# Antibody Fv variants against a Bacteroidales demethylase

Target, a demethylase from Bacteroidales: MAKVYENKKGFKVIQATRGEMICALSEYGCVGICDSCGSSNCQDGFYIAVLNRWYCSDCFHKWYARAKRYASDEYVENKNFELYKAVLGIY

Starting design, with heavy (HC) and light (LC) chains each numbered sequentially: VH: QVQLVQSGAEVKKPGASVKVSCKASGYTFEYFAIHWVRQAPGQGLEWMGRILPYYDDTKYAPRLQDRVTMTRDTSTSTVYMELSSLRSEDTAVYYCARLKHLRESYWGQGTTVTVSS VL: DVVMTQSPLSLPVTLGQPASISCKSSQSLLYDDSVTFLNWFQQRPGQSPRRLIYEVSKLASGVPDRFSGSGSGTDFTLKISRVEAEDVGVYYCMQSLYYPYTFGQGTRLEIK

In silico complex, binder last:
Amino acid sequence: MAKVYENKKGFKVIQATRGEMICALSEYGCVGICDSCGSSNCQDGFYIAVLNRWYCSDCFHKWYARAKRYASDEYVENKNFELYKAVLGIY
Amino acid sequence: QVQLVQSGAEVKKPGASVKVSCKASGYTFEYFAIHWVRQAPGQGLEWMGRILPYYDDTKYAPRLQDRVTMTRDTSTSTVYMELSSLRSEDTAVYYCARLKHLRESYWGQGTTVTVSS
Amino acid sequence: DVVMTQSPLSLPVTLGQPASISCKSSQSLLYDDSVTFLNWFQQRPGQSPRRLIYEVSKLASGVPDRFSGSGSGTDFTLKISRVEAEDVGVYYCMQSLYYPYTFGQGTRLEIK
Repeated sequence: MAKVYENKKGFKVIQATRGEMICALSEYGCVGICDSCGSSNCQDGFYIAVLNRWYCSDCFHKWYARAKRYASDEYVENKNFELYKAVLGIY
Repeated sequence: QVQLVQSGAEVKKPGASVKVSCKASGYTFEYFAIHWVRQAPGQGLEWMGRILPYYDDTKYAPRLQDRVTMTRDTSTSTVYMELSSLRSEDTAVYYCARLKHLRESYWGQGTTVTVSS
Repeated sequence: DVVMTQSPLSLPVTLGQPASISCKSSQSLLYDDSVTFLNWFQQRPGQSPRRLIYEVSKLASGVPDRFSGSGSGTDFTLKISRVEAEDVGVYYCMQSLYYPYTFGQGTRLEIK
């Protein structure tokens, strides 16, 4: 079951499997590919609201290590996060 | 609770157009696609298309693509399906439905459209 | 278009007995070894359709567990373990992988 992923940097992130993304978000163009590396073999991953991207676990952690938060991104991040929470059934 | 309420029955002549409304409540309207499915008397179900209000994105069944238009009005949480150049074969009950692929579906009550000469 | 073929089209059943409906698709409904986009709907007389099953075998909300689904790829089955009077209606399989979405012809379940 998809769930909010808490993190020390405060990014709005949802932990969701490839299958969960495909089932819930195909109408939003999700095809089950890591948006970073292009692999279709990764089963575990994270939706990153600030990027509006789903990354496999390896790519997520590489991104997270270097990622910085900017106040100017908060509106778009929150908008994407609320959409994906609702569509993935997280309340 | 999620609810889809459709406009009332219509009687039309061949060659006319019909516009059926579907008003949604009980959820964030723009987040979920609304599909249109019709059922001719005594017949099965035929998918006509869908609109995703968030992007105003439409997909139509190829058989109907030249005659169907789906639109939305986010201020009233309403989608519309318009079918033009009506024929007697378009006589059917028209349903709107929220067909999230997962556990739940919600259907309107249906709108009867009768096309007669 | 993906053709969905149901059998039987008419299914008279004695109350309390099992029922089984077959659905075959002209193409595999398995997406990327992960999700099979096969659904079952019930339409009771005079009512709008309702979903019974998604992803071949998963019960929709509020659907009693006497309903079950099975199958893979192109061959699918809906079963009712004990038919009740409220089960009268038409049952449709539907694929939701390819546009346009397509339904089977429907199977009319009636009590003998």

All structures and outcomes here are computed predictions, not measurements.

## Trial 1

A changes to K at HC position 33, and S to Q at LC position 34. The alanine grazes target E27, and the serine hydrogen-bonds to target R18. The variant is a far poorer predicted binder, with no reliable pose. Lysine may be too large here, but the two effects cannot be separated.

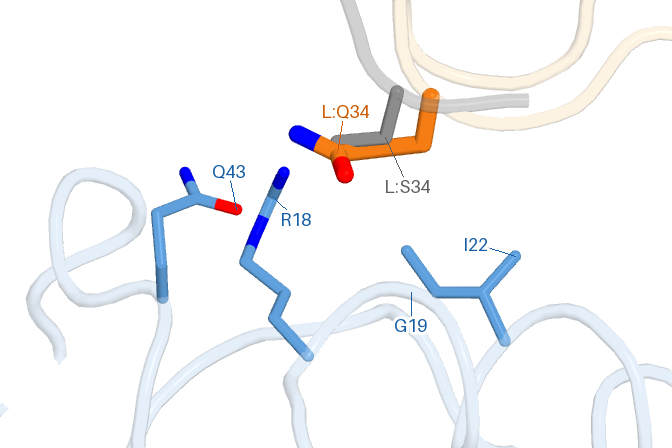
S (gray) to Q (orange) at LC position 34, with target R18, G19 and I22 in blue. Each close-up shows one of several predicted models, with close polar atoms joined by dashes; the description keeps to bonds found in a majority of the models.

## Trial 2

K changes to H at HC position 100, where lysine hydrogen-bonds to the backbone of target V87. This gives a better predicted binder, which becomes the working design. Histidine keeps the bond and packs against target A24 and V87, suggesting that a compact polar ring suits this hydrophobic patch.

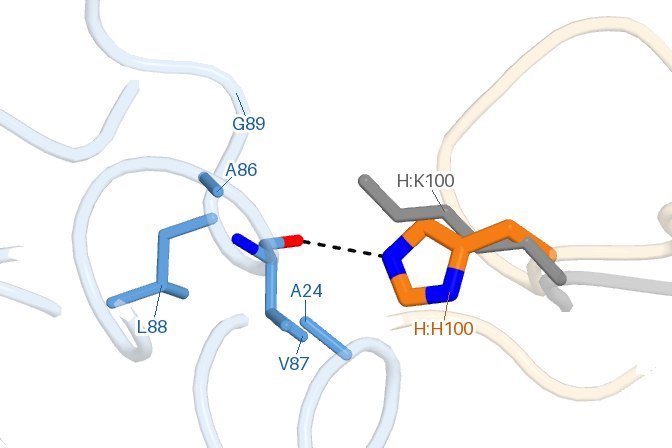
K to H at HC position 100, with target A24 and V87.

## Trial 3

H changes to M at HC position 100, replacing the ring that contacts target A24 and V87. The result is a poorer predicted binder. Methionine lies against target Y28 instead, and HC L102 loses target L88. Its side chain cannot donate the hydrogen bond to V87, which probably contributes.

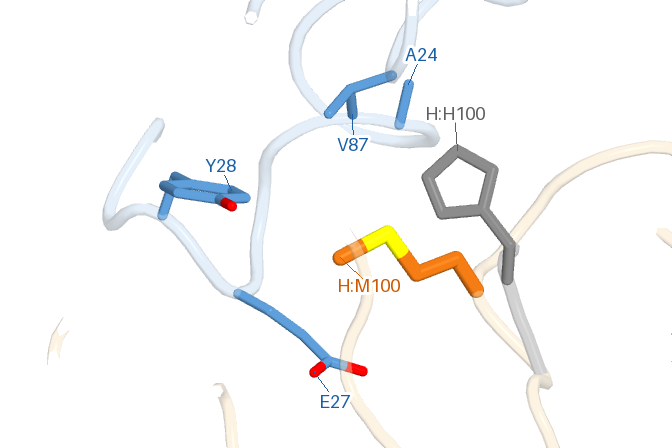
H to M at HC position 100, with target A24, Y28 and V87.

## Trial 4

D changes to S at LC position 32, and S to V at LC position 34. The aspartate holds target R18 through a salt bridge and a backbone hydrogen bond, while LC S34 now only brushes target R18, G19 and I22. The pair makes a better predicted binder and is carried forward. LC S32 keeps the backbone bond and trades the salt bridge for a hydrogen bond, and LC V34 rests on target G19. Covering that glycine may help, though neither change is tested alone.

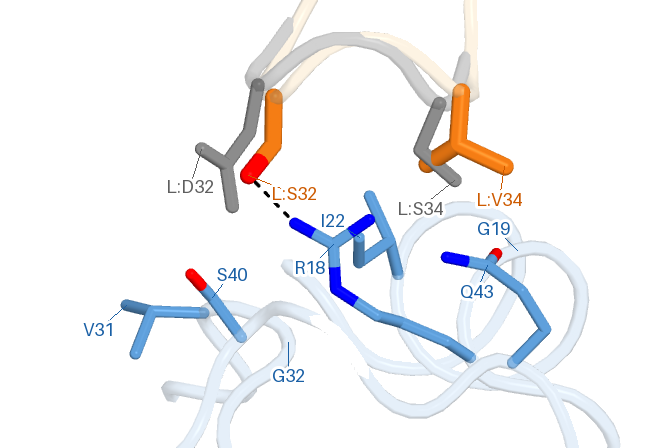
D to S at LC position 32 and S to V at 34, with target R18, G19 and I22.

## Trial 5

R changes to L at HC position 103, where arginine has no consistent target contact. The variant is about as good a predicted binder, and the working design keeps arginine. Leucine packs against target V87 and G89, HC H100 shifts its hydrogen bond from target V87 to A24, and HC L102 loses target C23. Gains and losses plausibly cancel.

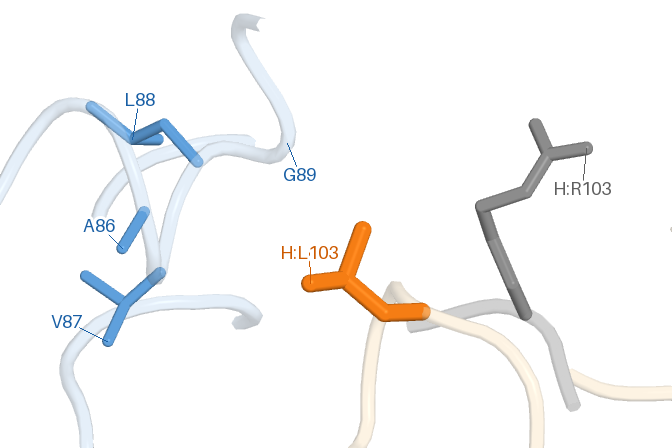
R to L at HC position 103, with target V87 and G89.

## Trial 6

Y changes to V at HC position 31, and Y to K at LC position 101. HC Y31 covers target E82, L83 and A86 and makes a backbone hydrogen bond to target Y28; LC Y101 skims target E27. A much poorer predicted binder results, without a dependable pose. Valine may be too short to replace the ring, though the lysine could also be responsible.

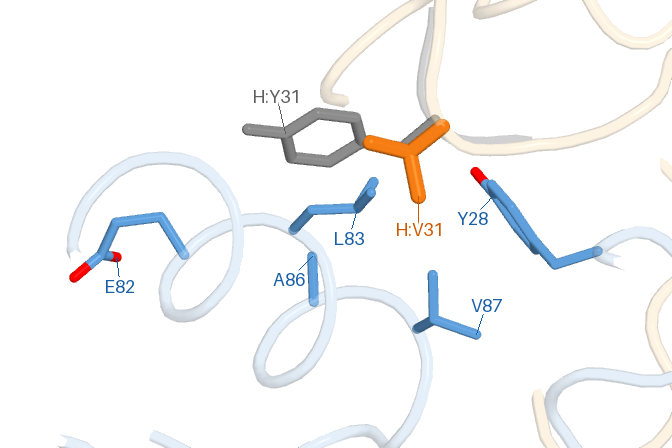
Y to V at HC position 31, with target Y28, E82, L83 and A86.

## Trial 7

Y changes to V at HC position 54, and H to V at HC position 101. The tyrosine lies against target Y28 and L83; the histidine contacts target C23 and hydrogen-bonds to S26. This is a better predicted binder, and both changes enter the working design.

HC V54 hardly reaches target L83, while HC V101 retains C23. LC F37 gains packing with target S26, LC Y54 with C23, and LC Y101 hydrogen-bonds to target E27. HC L52 loses E27, and HC L102 and LC E55 lose C23. Smaller side chains may let the LC settle against the target, but neither change can be credited alone.

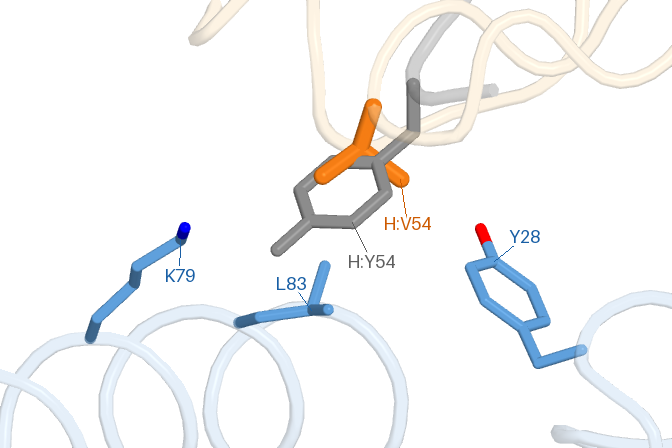
Y to V at HC position 54, with target Y28 and L83.

## Trial 8

H changes to S at HC position 100, and R to P at HC position 103. The histidine contacts target A24 and V87; the arginine now hydrogen-bonds to the target A86 backbone and to Y91, against which it also packs. The variant is a far poorer predicted binder. Serine makes no lasting contact, proline only grazes A86, and HC L102 loses target A24. Both lost packing and a constrained loop may contribute.

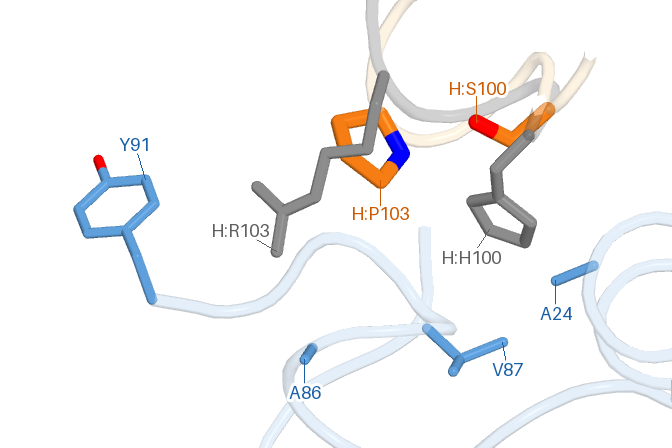
H to S at HC position 100 and R to P at 103, with target A24, A86, V87 and Y91.

## Trial 9

A changes to Y at HC position 33, where alanine lightly touches target E27 and Y28. This alone yields a much poorer predicted binder that cannot be placed reliably. Together with trial 1, it suggests there is little room for a large side chain.

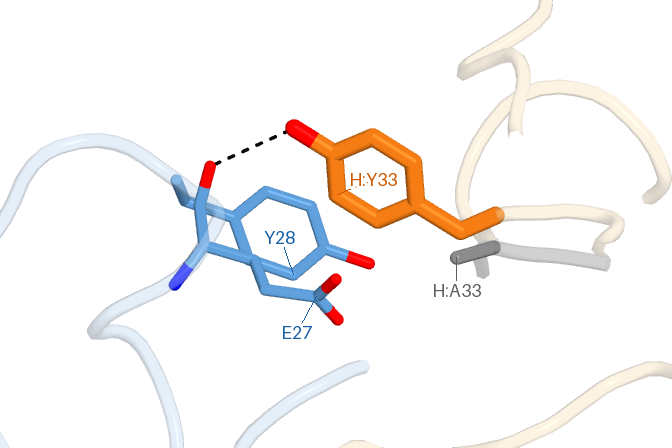
A to Y at HC position 33, with target E27 and Y28.

## Trial 10

Y changes to R at HC position 31, whose ring covers target E82, L83 and A86. The outcome is a far poorer predicted binder with an uncertain pose. Although arginine could in principle pair with E82, this helix face seems to prefer an aromatic ring.

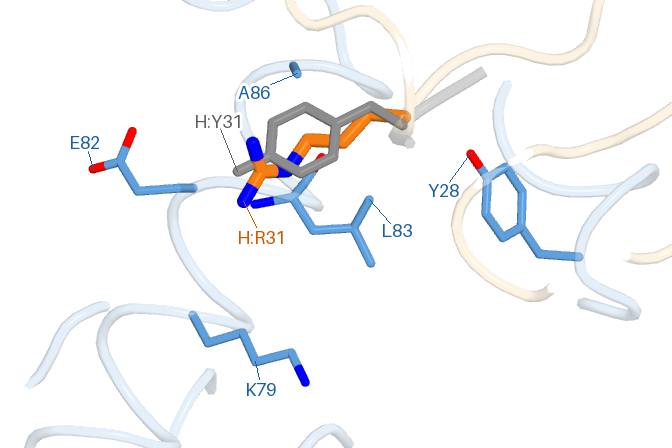
Y to R at HC position 31, with target E82, L83 and A86.

## Trial 11

L changes to K at HC position 52, and S to W at LC position 32. The leucine rests against target Y28, and the serine hydrogen-bonds to target R18. Together they give a much poorer predicted binder, and no trustworthy complex emerges. Charge beside Y28, bulk beside R18, or both could explain it.

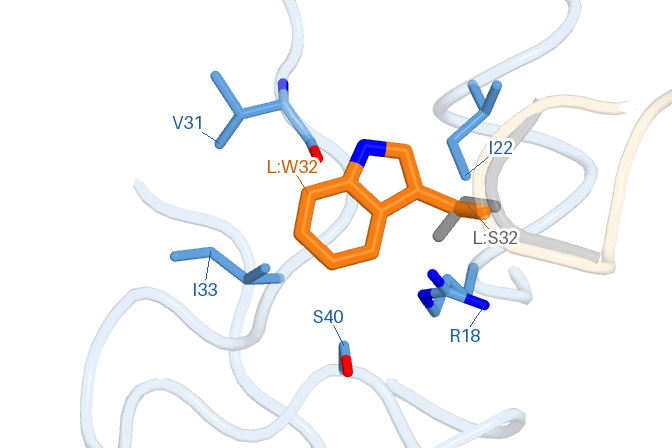
S to W at LC position 32, with target R18 and I22.

## Trial 12

Y changes to E at HC position 55, and V to Y at HC position 101. The old residues pack against target Y28 and C23, respectively. The variant is a poorer predicted binder. Glutamate scarcely reaches Y28, while the new tyrosine keeps C23. HC R50 trades its salt bridge with target E27 for a bond to that residue's backbone, LC V34 loses target G19, and LC Y54 loses C23. These losses apparently outweigh new contacts from HC V54 and HC H100.

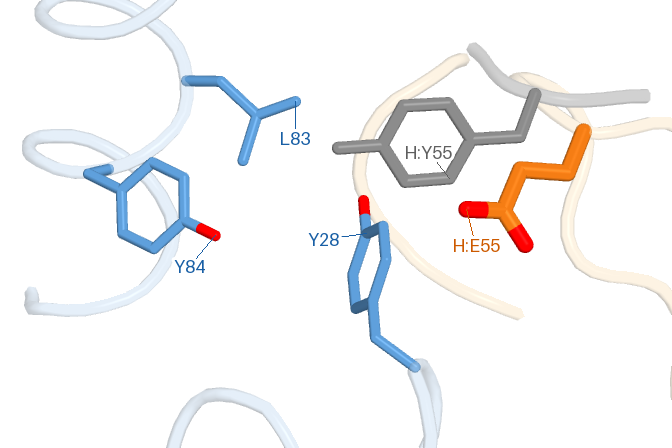
Y to E at HC position 55, with target Y28, L83 and Y84.

## Trial 13

S changes to P at LC position 32, where both backbone and side chain hydrogen-bond to target R18. A poorer predicted binder follows. Proline contacts target I22 instead, and LC Y31 loses its hold on target V31, although LC D33 gains a salt bridge with R18. Proline's rigidity and lack of hydrogen-bond donors probably disturb this loop.

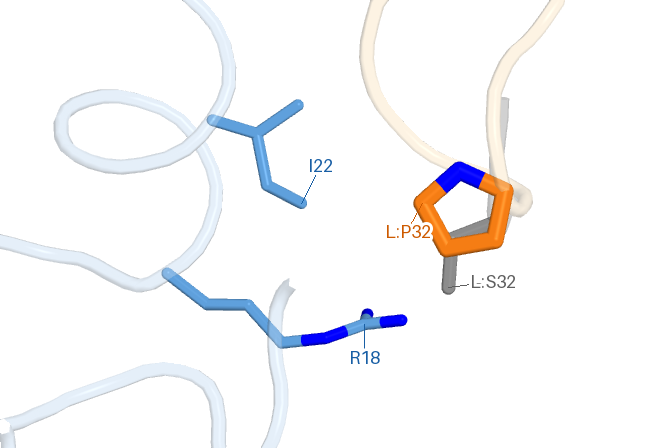
S to P at LC position 32, with target R18 and I22.

## Trial 14

L changes to M at HC position 102, and Y to L at LC position 31. HC L102 contacts target A24 and L88; LC Y31 packs against target I22 and V31 and hydrogen-bonds to the latter's backbone. This is a far poorer predicted binder. Methionine retains both partners, but LC L31 keeps only I22. Packing from HC H100 to target V87 and from LC F37 to target S26 disappears, as does a bond from LC S32 to target R18. The missing tyrosine is the likelier cause, though it is not isolated.

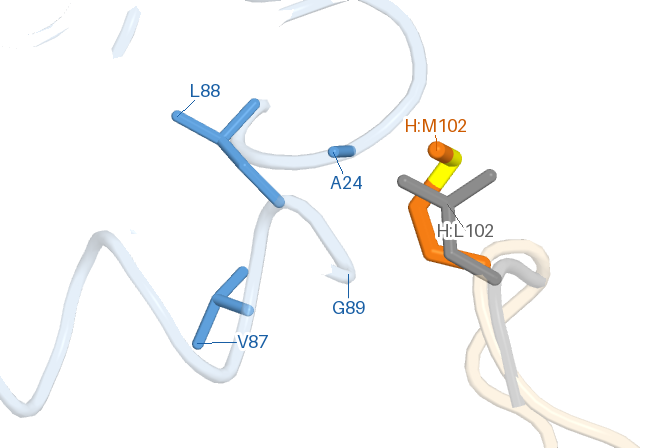
L to M at HC position 102, with target A24 and L88.

## Trial 15

Y changes to F at HC position 31, and R to P at HC position 103. The tyrosine contacts target Y28, E82, L83 and A86, and the arginine target A86 and Y91. The pair produces a poorer predicted binder. Phenylalanine preserves the tyrosine's contacts, and LC Y99 gains a bond to target E27. Proline has no stable partner, however, and HC V101 and HC L102 lose their packing, which points to proline distorting CDR-H3.

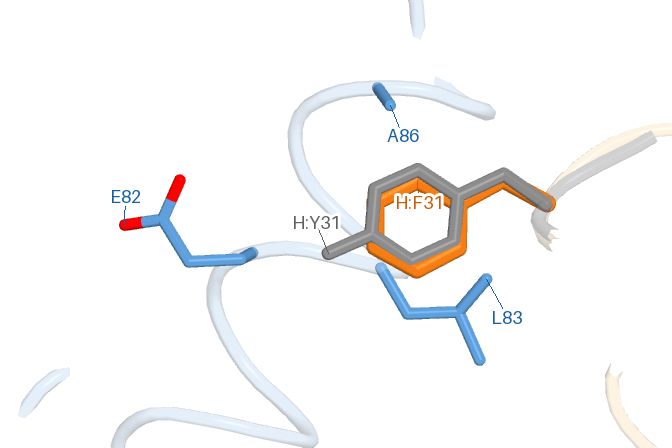
Y to F at HC position 31, with target E82, L83 and A86.

## Trial 16

R changes to P at HC position 103, and Y to H at LC position 31. The arginine engages target A86 and Y91, and the tyrosine target I22 and V31. The result is a much poorer predicted binder. CDR-H3 loses the same contacts as in trial 15, and histidine retains only I22. The larger decline suggests that tyrosine's reach to target V31 matters.

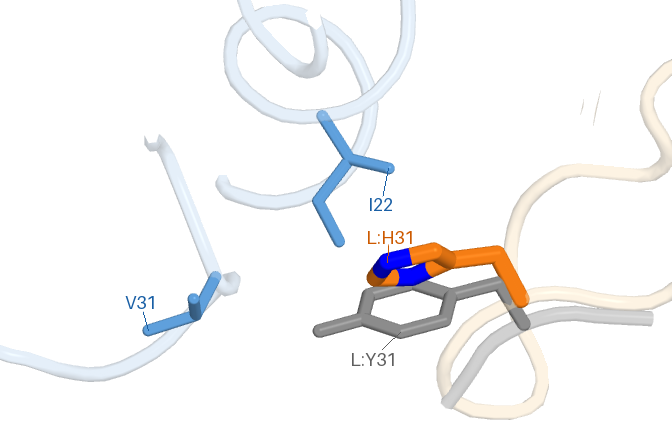
Y to H at LC position 31, with target I22 and V31.

## Trial 17

F changes to Y at LC position 37, which sits against target I22 and S26. One added hydroxyl makes a far poorer predicted binder. Tyrosine keeps S26 and hydrogen-bonds to the I22 backbone, but LC V34 and LC V35 lose target G19, and LC Y54 loses target C23. Accommodating the hydroxyl probably pushes these neighbors off the helix.

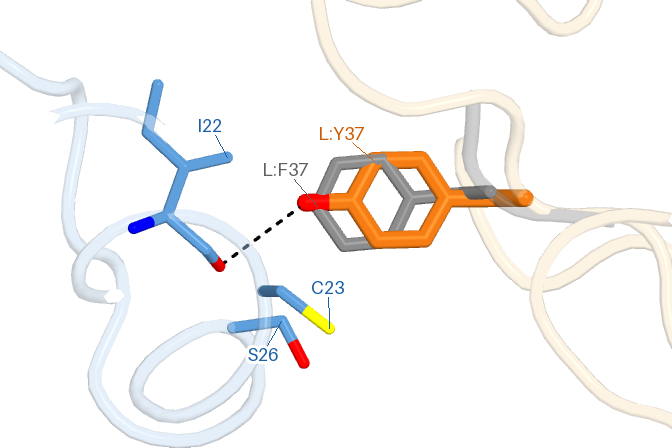
F to Y at LC position 37, with target I22, C23 and S26.

## Trial 18

H changes to K at HC position 100, and F to L at LC position 37. The histidine contacts target A24 and V87, and the phenylalanine target I22 and S26. The variant is a much poorer predicted binder, lacking a reliable pose. Lysine reverses the gain of trial 2, and losing the LC ring may add to the cost.

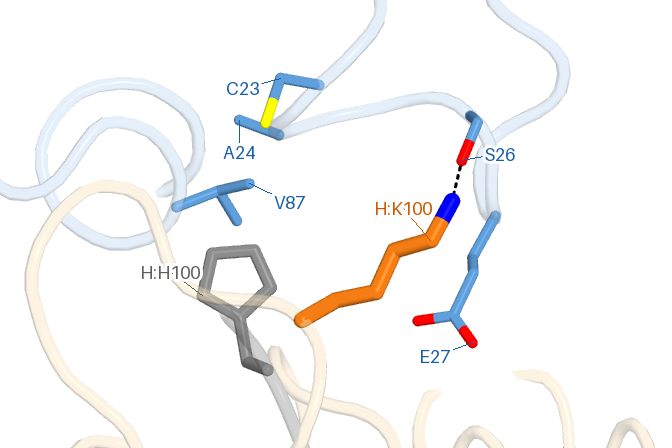
H to K at HC position 100, with target A24 and V87.

## Final design and what the predictions favor

The best design carries the changes of trials 2, 4 and 7 and is a far better predicted binder than the start, with a confidently modelled interface.

Final sequence: VH: QVQLVQSGAEVKKPGASVKVSCKASGYTFEYFAIHWVRQAPGQGLEWMGRILPVYDDTKYAPRLQDRVTMTRDTSTSTVYMELSSLRSEDTAVYYCARLHVLRESYWGQGTTVTVSS VL: DVVMTQSPLSLPVTLGQPASISCKSSQSLLYSDVVTFLNWFQQRPGQSPRRLIYEVSKLASGVPDRFSGSGSGTDFTLKISRVEAEDVGVYYCMQSLYYPYTFGQGTRLEIK

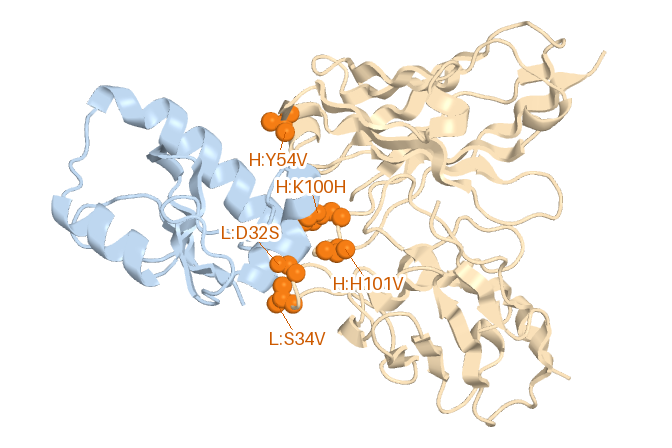
The final complex, with the target pale blue, the binder pale orange and side chains that differ from the start as orange spheres.

The predictions favor an aromatic ring at HC 31 against target E82, L83 and A86, tyrosine at LC 31 reaching target V31, and phenylalanine at LC 37 against target I22 and S26. At HC 100 they favor histidine, which both packs and hydrogen-bonds to the target V87 backbone.

Paired changes give less direct support for serine at LC 32 beside target R18, for valines at LC 34, HC 54 and HC 101, and for uncharged packing residues at HC 52 and HC 55 against target Y28.

The predictions disfavor bulk at HC 33, arginine at HC 31, tyrosine at LC 37, and proline at LC 32 and probably HC 103. A new hydrogen bond or salt bridge is not expected to help when it costs the surrounding packing.